# Designing a minibinder for a ricin B lectin domain protein

The surface this binder covers is a patch of strands and loops on a ricin B lectin domain-containing protein from Streptomycetaceae. It mixes hydrophobic side chains with exposed backbone and a few charged groups. The starting 88-residue minibinder meets it with an N-terminal loop and the first two helices.

Target sequence: MKLRLAAALGTAAALVSLVAGSGTANAHVNVDNLVIGSSKFIDHHLGSVYGSYELSSTTYSTSAANSRWKVASAAPDTGYPNVQLRNDSSGRCVRATSASTVQMKSCNSQDPYQIWAMTQGAIGTQFFNFAVRSCLDNGNNSPYLFREEGCNRTNPYQSWFLVQ

Starting binder: MRLLFLMNREDQFPFLKHFAENLAEKYEKAVERGDEEKAREVVEKYKRIFHQLYPPEEREALKKLIEEEGKERLTEEEIARLLELLED

Predicted starting complex, target first:
Amino acid sequence: MKLRLAAALGTAAALVSLVAGSGTANAHVNVDNLVIGSSKFIDHHLGSVYGSYELSSTTYSTSAANSRWKVASAAPDTGYPNVQLRNDSSGRCVRATSASTVQMKSCNSQDPYQIWAMTQGAIGTQFFNFAVRSCLDNGNNSPYLFREEGCNRTNPYQSWFLVQ
Amino acid sequence: MRLLFLMNREDQFPFLKHFAENLAEKYEKAVERGDEEKAREVVEKYKRIFHQLYPPEEREALKKLIEEEGKERLTEEEIARLLELLED
């Protein structure tokens, strides 16, 4: 038996558990203190600095609050968890500000522009925003959004790994 | 909890290959520039990240996976790199 089959519970079960195993009433992500690493630039991770509206991809210490995130469901599941991404330092959430731009804004779970569908890509979690139909892209360490026609489950610029 | 955030646990080889390629690219660029300290820093940082992704209790299983299936999915260079990252 290949280890891949045993590990399917980890990855597929984690994504299935986020959708199915938690149930729709509790089928949600609610995890604190995460680093959101870039699959394209493995030594980079998402960050936000207190007082800034900028979402960054940075090499700052992963122990710092500006590198730490809460990822939490904020809308009903639609086959995927629909989450907010809140930075521990700024206290702000990642928000689409156009079909191609993203900033850190005051968290508001009723604002569809800051709700992100968490999907499983081949080399990482991906974040899709249905309000603008764009995915979160590292943008060569200047994060932005790419329209859905260019969103690709194997694209490392659009893929992220989450660790505590 | 860490396992909830590995993206494709059904098939880890796409991520493992990508990780190894990313490390090699950064390392080679530092070596090309003659920046020996940066080259060392790259390896140390990637090892730290790899250990966060694969905590000690998973490393033996991961090592076996790479050794048993790696030749079909990875280059010899990638296999060697990943096995080095698994060392303490």
């Amino acid at each position: 038996m290949k280890l891949r089959l045993a590990a399917a519970l980890g990855t597929a079960a984690a994504l299935v558990s986020l959708v199915a195993g938690s149930g729709t009433a509790n089928a949600h992500v609610n995890v604190d203190n995460l680093v959101i690493g870039s699959s394209k630039f493995i030594d980079h991770h998402l960050g936000s600095v207190y007082g800034s509206y900028e979402l960054s991809s940075t090499t700052y210490s992963t122990s710092a609050a500006n590198s730490r995130w809460k990822v939490a469901s904020a809308a009903p599941d639609t086959g995927y968890p629909n989450v907010q991404l809140r930075n521990d330092s700024s206290g702000r959430c990642v928000r689409a500000t156009s079909a191609s731009t993203v900033q850190m804004k005051s968290c508001n779970s009723q604002d569809p522009y800051q709700i992100w569908a968490m999907t499983q890509g081949a080399i990482g979690t991906q974040f899709f925003n249905f309000a603008v139909r764009s995915c979160l892209d590292n943008g060569n360490n200047s994060p932005y959004l790419f329209r859905e026609e260019g969103c690709n489950r194997t694209n490392p610029y659009q893929s992220w790994f989450l660790v505590q | 909890m860490r396992l909830l955030f590995l993206m494709n646990r059904e098939d880890q080889f796409p991520f493992l290959k990508h990780f190894a390629e990313n490390l090699a690219e950064k390392y080679e660029k530092a070596v090309e520039r003659g920046d020996e300290e940066k080259a060392r820093e790259v390896v140390e940082k990637y090892k730290r990240i790899f250990h966060q992704l694969y905590p000690p209790e998973e490393r033996e299983a991961l090592k076996k996976l790479i050794e048993e299936e790696g030749k079909e999915r990875l280059t010899e260079e990638e296999i060697a790199r990943l096995l080095e990252l698994l060392e303490d």

Every structure and binding outcome here comes from prediction, not measurement. Each trial makes its substitutions in the running best, initially the starting binder, and is judged against it.

## Trial 1: L65F

Problem: State how L65F alters the predicted interaction with the target.

Solution: It leaves the interaction essentially unaltered. In helix 3, L65 has no stable target contact. Phenylalanine reaches target L5, but this brings no evident benefit and is not carried forward.

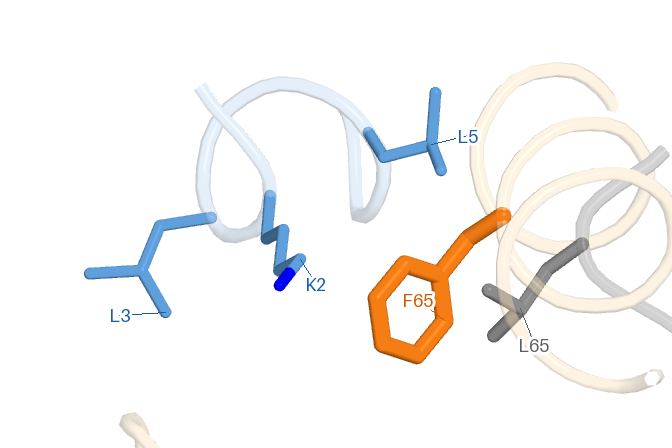
L65F near target K2, L3 and L5, with the old side chain gray, the new one orange and target residues blue. Only one of the repeated predictions is pictured each time, with dashes for its possible hydrogen bonds; the text goes by what most predictions agree on, which may be fewer bonds.

## Trial 2: H18L

Problem: Would you keep the H18L variant or drop it?

Solution: Keep it; predicted binding improves. In helix 1, H18 hydrogen-bonds to the backbone of target S39 and rests against I123 and P156. Leucine retains only I123, but the binder shifts, bringing its F15 onto target I42 and its N8 onto A122. A nonpolar side chain may suit this hydrophobic spot better than a polar ring. This becomes the running best.

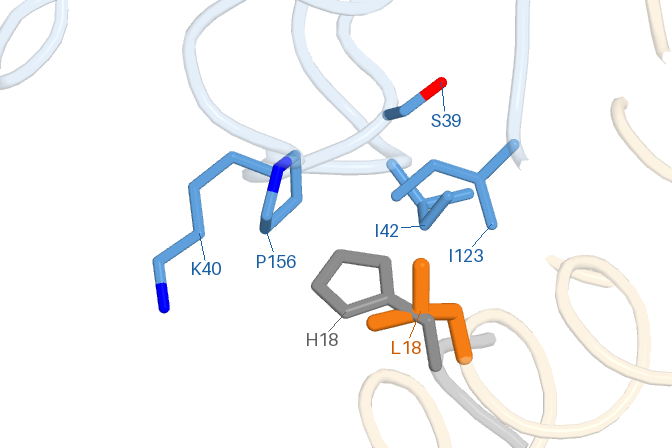
H18L with target S39, I123 and P156.

## Trial 3: F5Y and Q52D

Problem: Say whether F5Y with Q52D hurts or helps binding.

Solution: The pair is predicted to help. In the binder's loop, F5 only grazes target L162, whereas tyrosine lies against V29, M118 and L162. In helix 2, aspartate preserves Q52's contact with target V163 and adds a hydrogen bond to Y60, a natural partner for a carboxylate. Either could explain the gain, and both enter the running best.

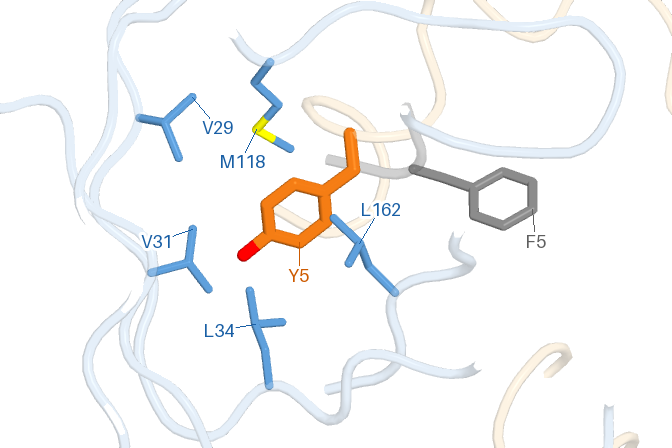
F5Y with target V29, M118 and L162.

## Trial 4: K26E and K45H

Problem: Is K26E with K45H harmful or helpful?

Solution: Very harmful, by prediction. K26 in helix 1 forms a salt bridge with target D43, and glutamate puts a like charge there instead. In helix 2, histidine turns K45's faint contacts into a hydrogen bond with the backbone of target Y60. Repulsion is the likelier culprit, though neither substitution is tested alone. Both are dropped.

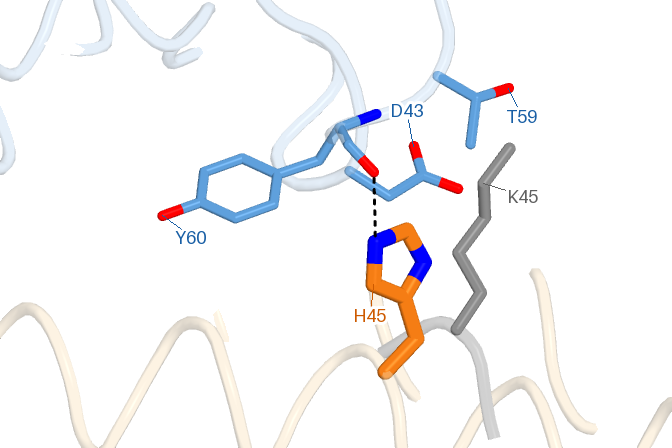
K45H with target D43, T59 and Y60.

## Trial 5: K45M

Problem: State how K45M alters the predicted interaction.

Solution: The interaction is enhanced. Methionine, like lysine, only brushes target D43, T59 and Y60, so the local contacts do not explain why. Elsewhere, the backbone of binder M7 regains a hydrogen bond to target Q120, while binder Y5 leaves L162. K45M joins the running best.

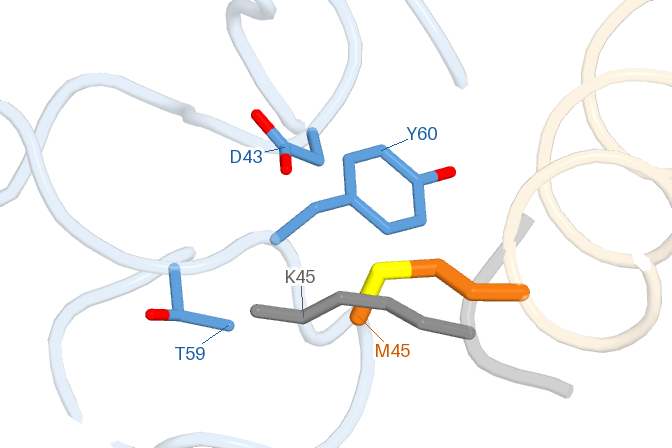
K45M with target D43, T59 and Y60.

## Trial 6: Q12E and D52R

Problem: Would you keep or drop the variant with Q12E and D52R?

Solution: Drop it; predicted binding suffers badly. Position 12 in helix 1 has no lasting target contact either way. Arginine at 52 still meets target V163 but loses the Y60 hydrogen bond, and the binder docks differently. Replacing a short acid with a long base is the more plausible cause, although Q12E may contribute.

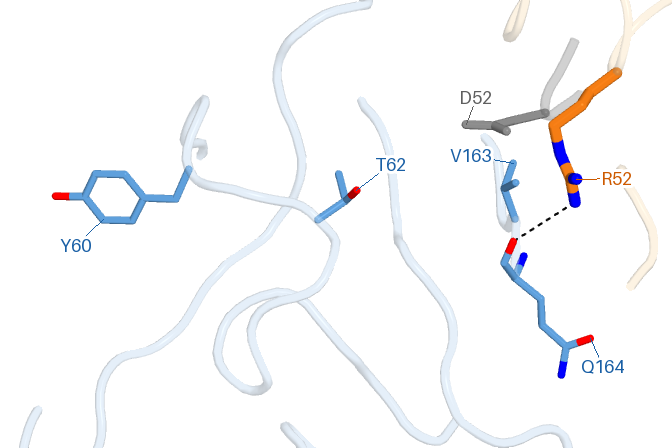
D52R with target Y60 and V163.

## Trial 7: L53H

Problem: Say whether L53H hurts or helps binding.

Solution: It hurts severely in the prediction and is discarded. L53 in helix 2 nestles against target F161 and V163. The variant cannot be placed reliably, so its contacts are unknown. A polar ring probably suits these hydrophobic neighbours poorly.

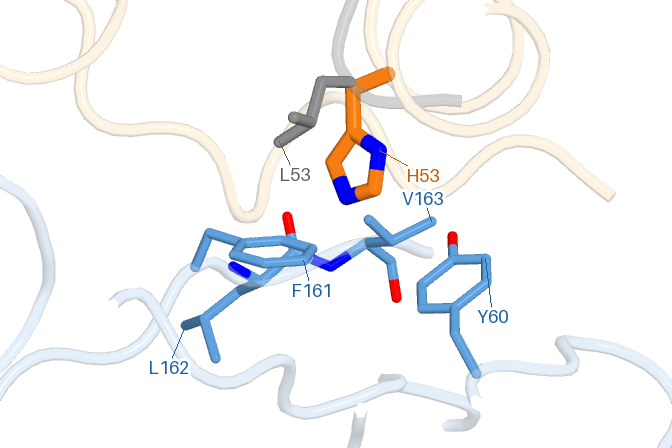
L53H laid onto the earlier design's pose, with target F161 and V163.

## Trial 8: A61D

Problem: Is A61D harmful or helpful?

Solution: Neither, the prediction suggests. Position 61 in helix 3 makes no stable target contact as alanine or aspartate, so the charge probably faces solvent. Binder P14 newly meets target A122, to no clear effect, and the running best stands.

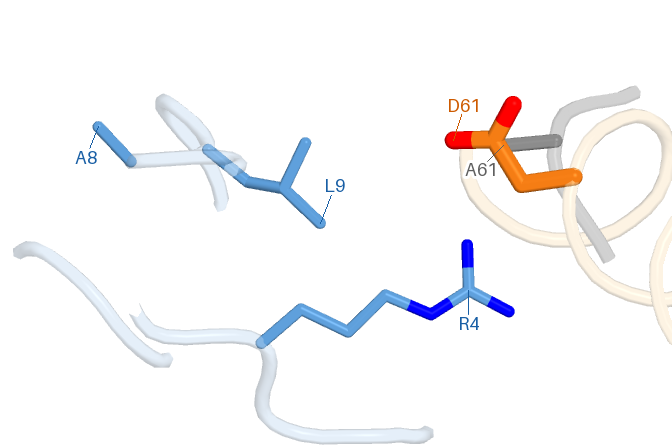
A61D with target R4, A8 and L9.

## Trial 9: E68I

Problem: State how E68I alters the predicted interaction.

Solution: It makes little difference. Neither side chain at this helix 3 position holds onto the target, so the added hydrophobic surface has no steady partner. Binder M7 gains a contact with target F161, but the running best stays.

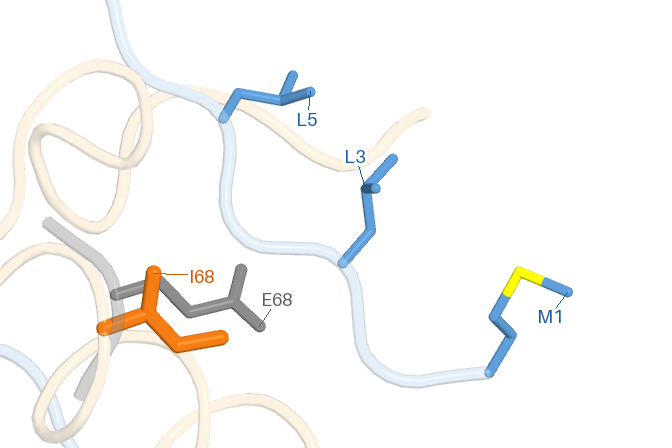
E68I with target M1, L3 and L5.

## Trial 10: D52Y

Problem: Would you keep the D52Y variant or drop it?

Solution: Drop it; predicted binding falls sharply. Tyrosine reaches target V35, Y60 and R68 and hydrogen-bonds to R68, but gives up the bond to Y60 and the V163 contact. Binder I49 also loses target I42 and F161. The bulky ring seems to gain peripheral contacts at the expense of central ones.

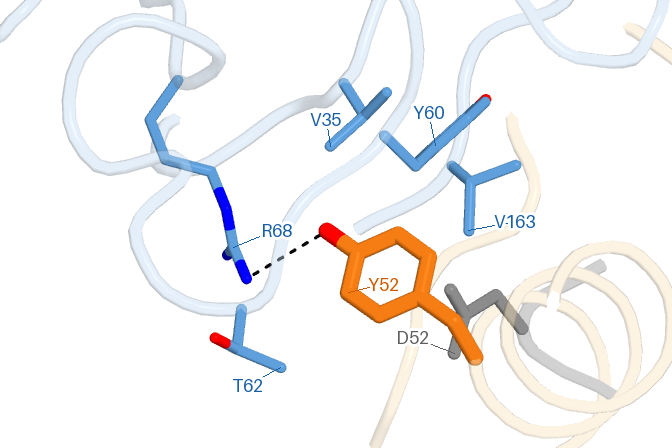
D52Y with target V35, Y60, R68 and V163.

## Trial 11: L6A and K64L

Problem: Say whether L6A with K64L hurts or helps binding.

Solution: Neither, by prediction. In the loop, L6 touches target M118 and L162 while its backbone hydrogen-bonds to T125. Alanine trades M118 for F161 and adds a second backbone bond to T125, perhaps offsetting its smaller size. Position 64 in helix 3 remains out of steady contact. Neither substitution is retained.

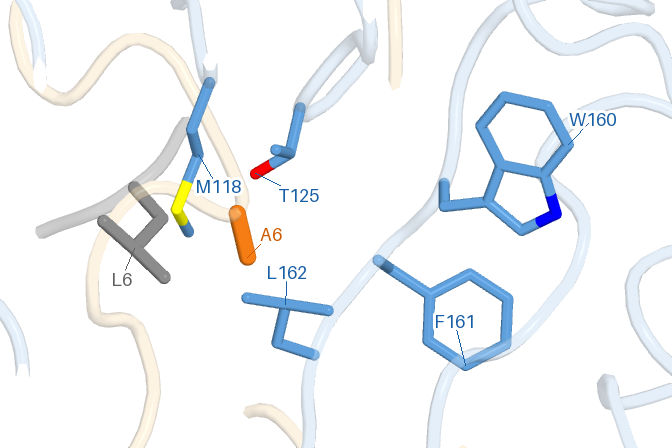
L6A with target M118, T125, F161 and L162.

## Trial 12: N22Y

Problem: Is N22Y harmful or helpful?

Solution: It is predicted to be very harmful and is dropped. N22 in helix 1 hydrogen-bonds to the backbone of both target K40 and I42. Tyrosine leans against both but bonds only to K40, and binder F15 loses target I123. A compact amide, able to donate and accept hydrogen bonds, appears to fit this loop better.

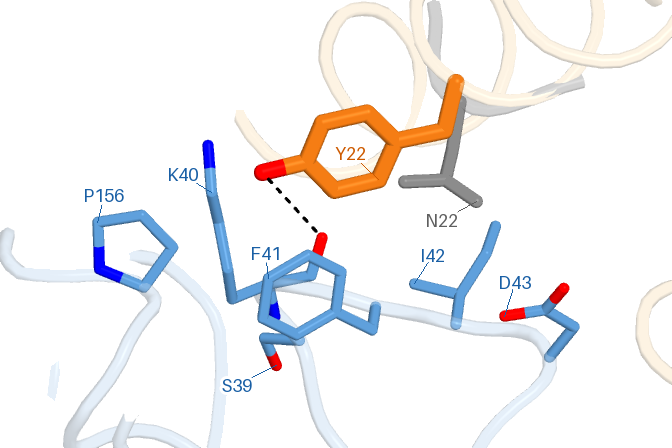
N22Y with target K40 and I42.

## Trial 13: F15Y

Problem: State how F15Y alters the predicted interaction.

Solution: The interaction is greatly diminished. F15 in helix 1 sits among target I42, I123 and F161. Tyrosine loses I42, and the bond from binder M7 to target Q120 disappears. The added hydroxyl is probably hard to accommodate in such nonpolar surroundings, so phenylalanine stays.

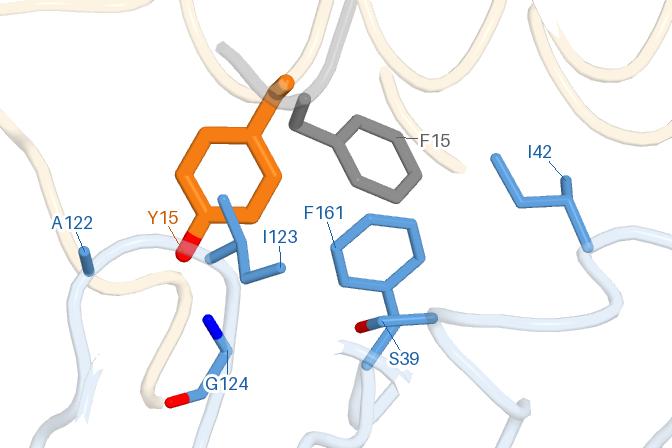
F15Y with target I42, I123 and F161.

## Trial 14: Y46L and A61M

Problem: Would you keep or drop the variant with Y46L and A61M?

Solution: Drop it; predicted binding is much worse. Y46 in helix 2 covers target I42 and D43, while A61 has no stable contact. No dependable binding arrangement emerges for the variant. Since position 61 tolerates aspartate, suspicion falls on the lost aromatic ring, without proof.

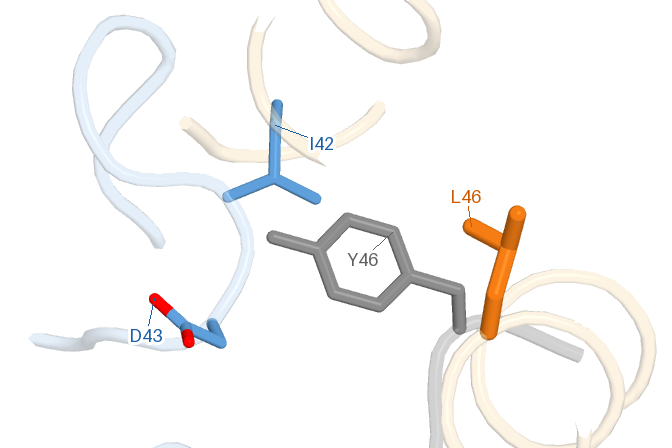
Y46L laid onto the earlier design's pose, with target I42 and D43.

## Trial 15: I49L

Problem: Say whether I49L hurts or helps binding.

Solution: It is predicted to hurt a great deal and is discarded. I49 in helix 2 spans target I42, D43, Y60 and F161. Leucine retains only I42 and Y60, and binder L6 and F15 lose target L162 and I123, respectively. These side chains are isomers, so the position of the branch probably matters.

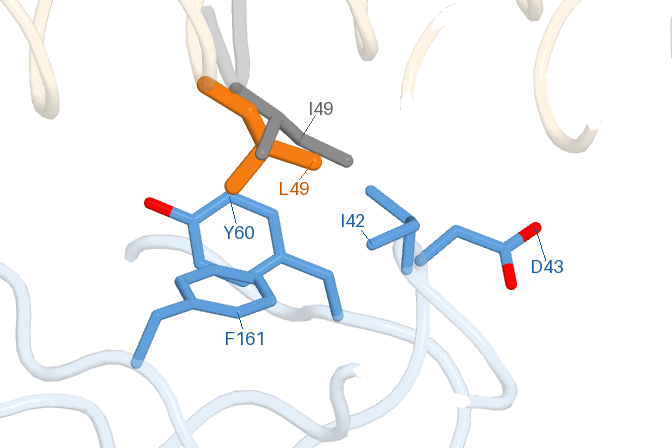
I49L with target I42, D43, Y60 and F161.

## Trial 16: K64R

Problem: Is K64R harmful or helpful?

Solution: Apparently neither, in the prediction. The substitution preserves positive charge at a helix 3 position where neither residue engages the target consistently. The running best is unchanged.

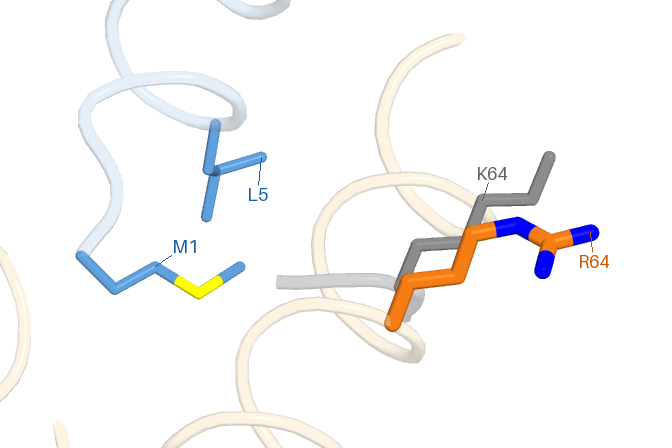
K64R with target M1 and L5.

## Trial 17: L6P and L53I

Problem: State how L6P with L53I alters the predicted interaction.

Solution: The interaction is about the same. Proline, which has no backbone NH, loses L6's bond to target T125 and its contacts with M118 and L162. Isoleucine at 53 keeps target F161 but not V163. Together they suggest that the loop contacts are dispensable and that position 53 accepts another aliphatic residue. Neither is carried forward.

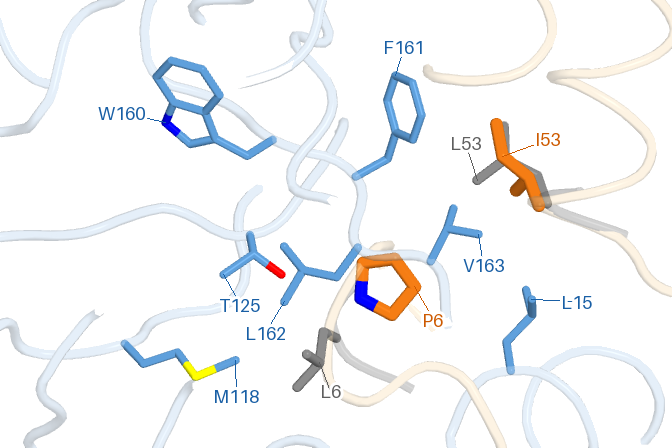
L6P and L53I with target M118, T125, F161, L162 and V163.

## Trial 18: Y5L

Problem: Would you keep the Y5L variant or drop it?

Solution: Either way; predicted binding barely moves. In the running best, binder Y5 no longer has a stable target contact, and leucine only skims target V31 and Q120. This hints that Q52D mattered more in trial 3, though it does not isolate it. Tyrosine stays.

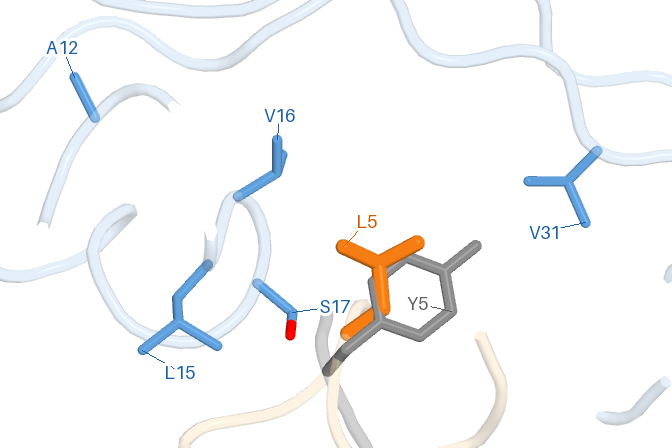
Y5L with target V16, S17 and V31.

## What this target wants from a binder

The overall best design comes from trial 5 and carries F5Y, H18L, K45M and Q52D. Its interface is modelled with confidence, and its predicted binding is far better than the starting binder's.

Final binder: MRLLYLMNREDQFPFLKLFAENLAEKYEKAVERGDEEKAREVVEMYKRIFHDLYPPEEREALKKLIEEEGKERLTEEEIARLLELLED

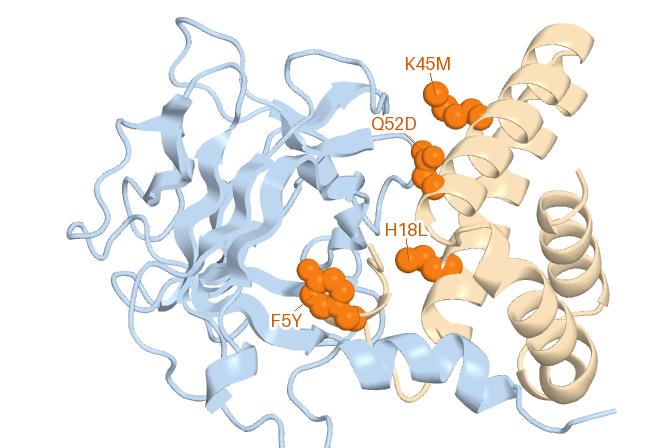
The final complex, with the target pale blue, the binder pale orange and side chains that differ from the start as orange spheres.

The predictions favor a closely fitted hydrophobic centre on helices 1 and 2, covering target I42, I123, F161 and V163. In the binder, that means phenylalanine at 15, leucine at 18, isoleucine at 49, an aliphatic residue at 53 and probably tyrosine at 46.

Around this centre, they favor specific polar partners: binder N22 for the backbone of target K40 and I42, D52 for target Y60, and probably K26 for target D43. Methionine fares better than lysine at binder position 45, for unclear reasons. The tested positions in the N-terminal loop and helix 3 are mostly tolerant and offer little evident gain.

They argue against added polarity at binder positions 15 and 53, bulky replacements at 22 and 52, leucine at 49 and, less certainly, a negative charge facing target D43.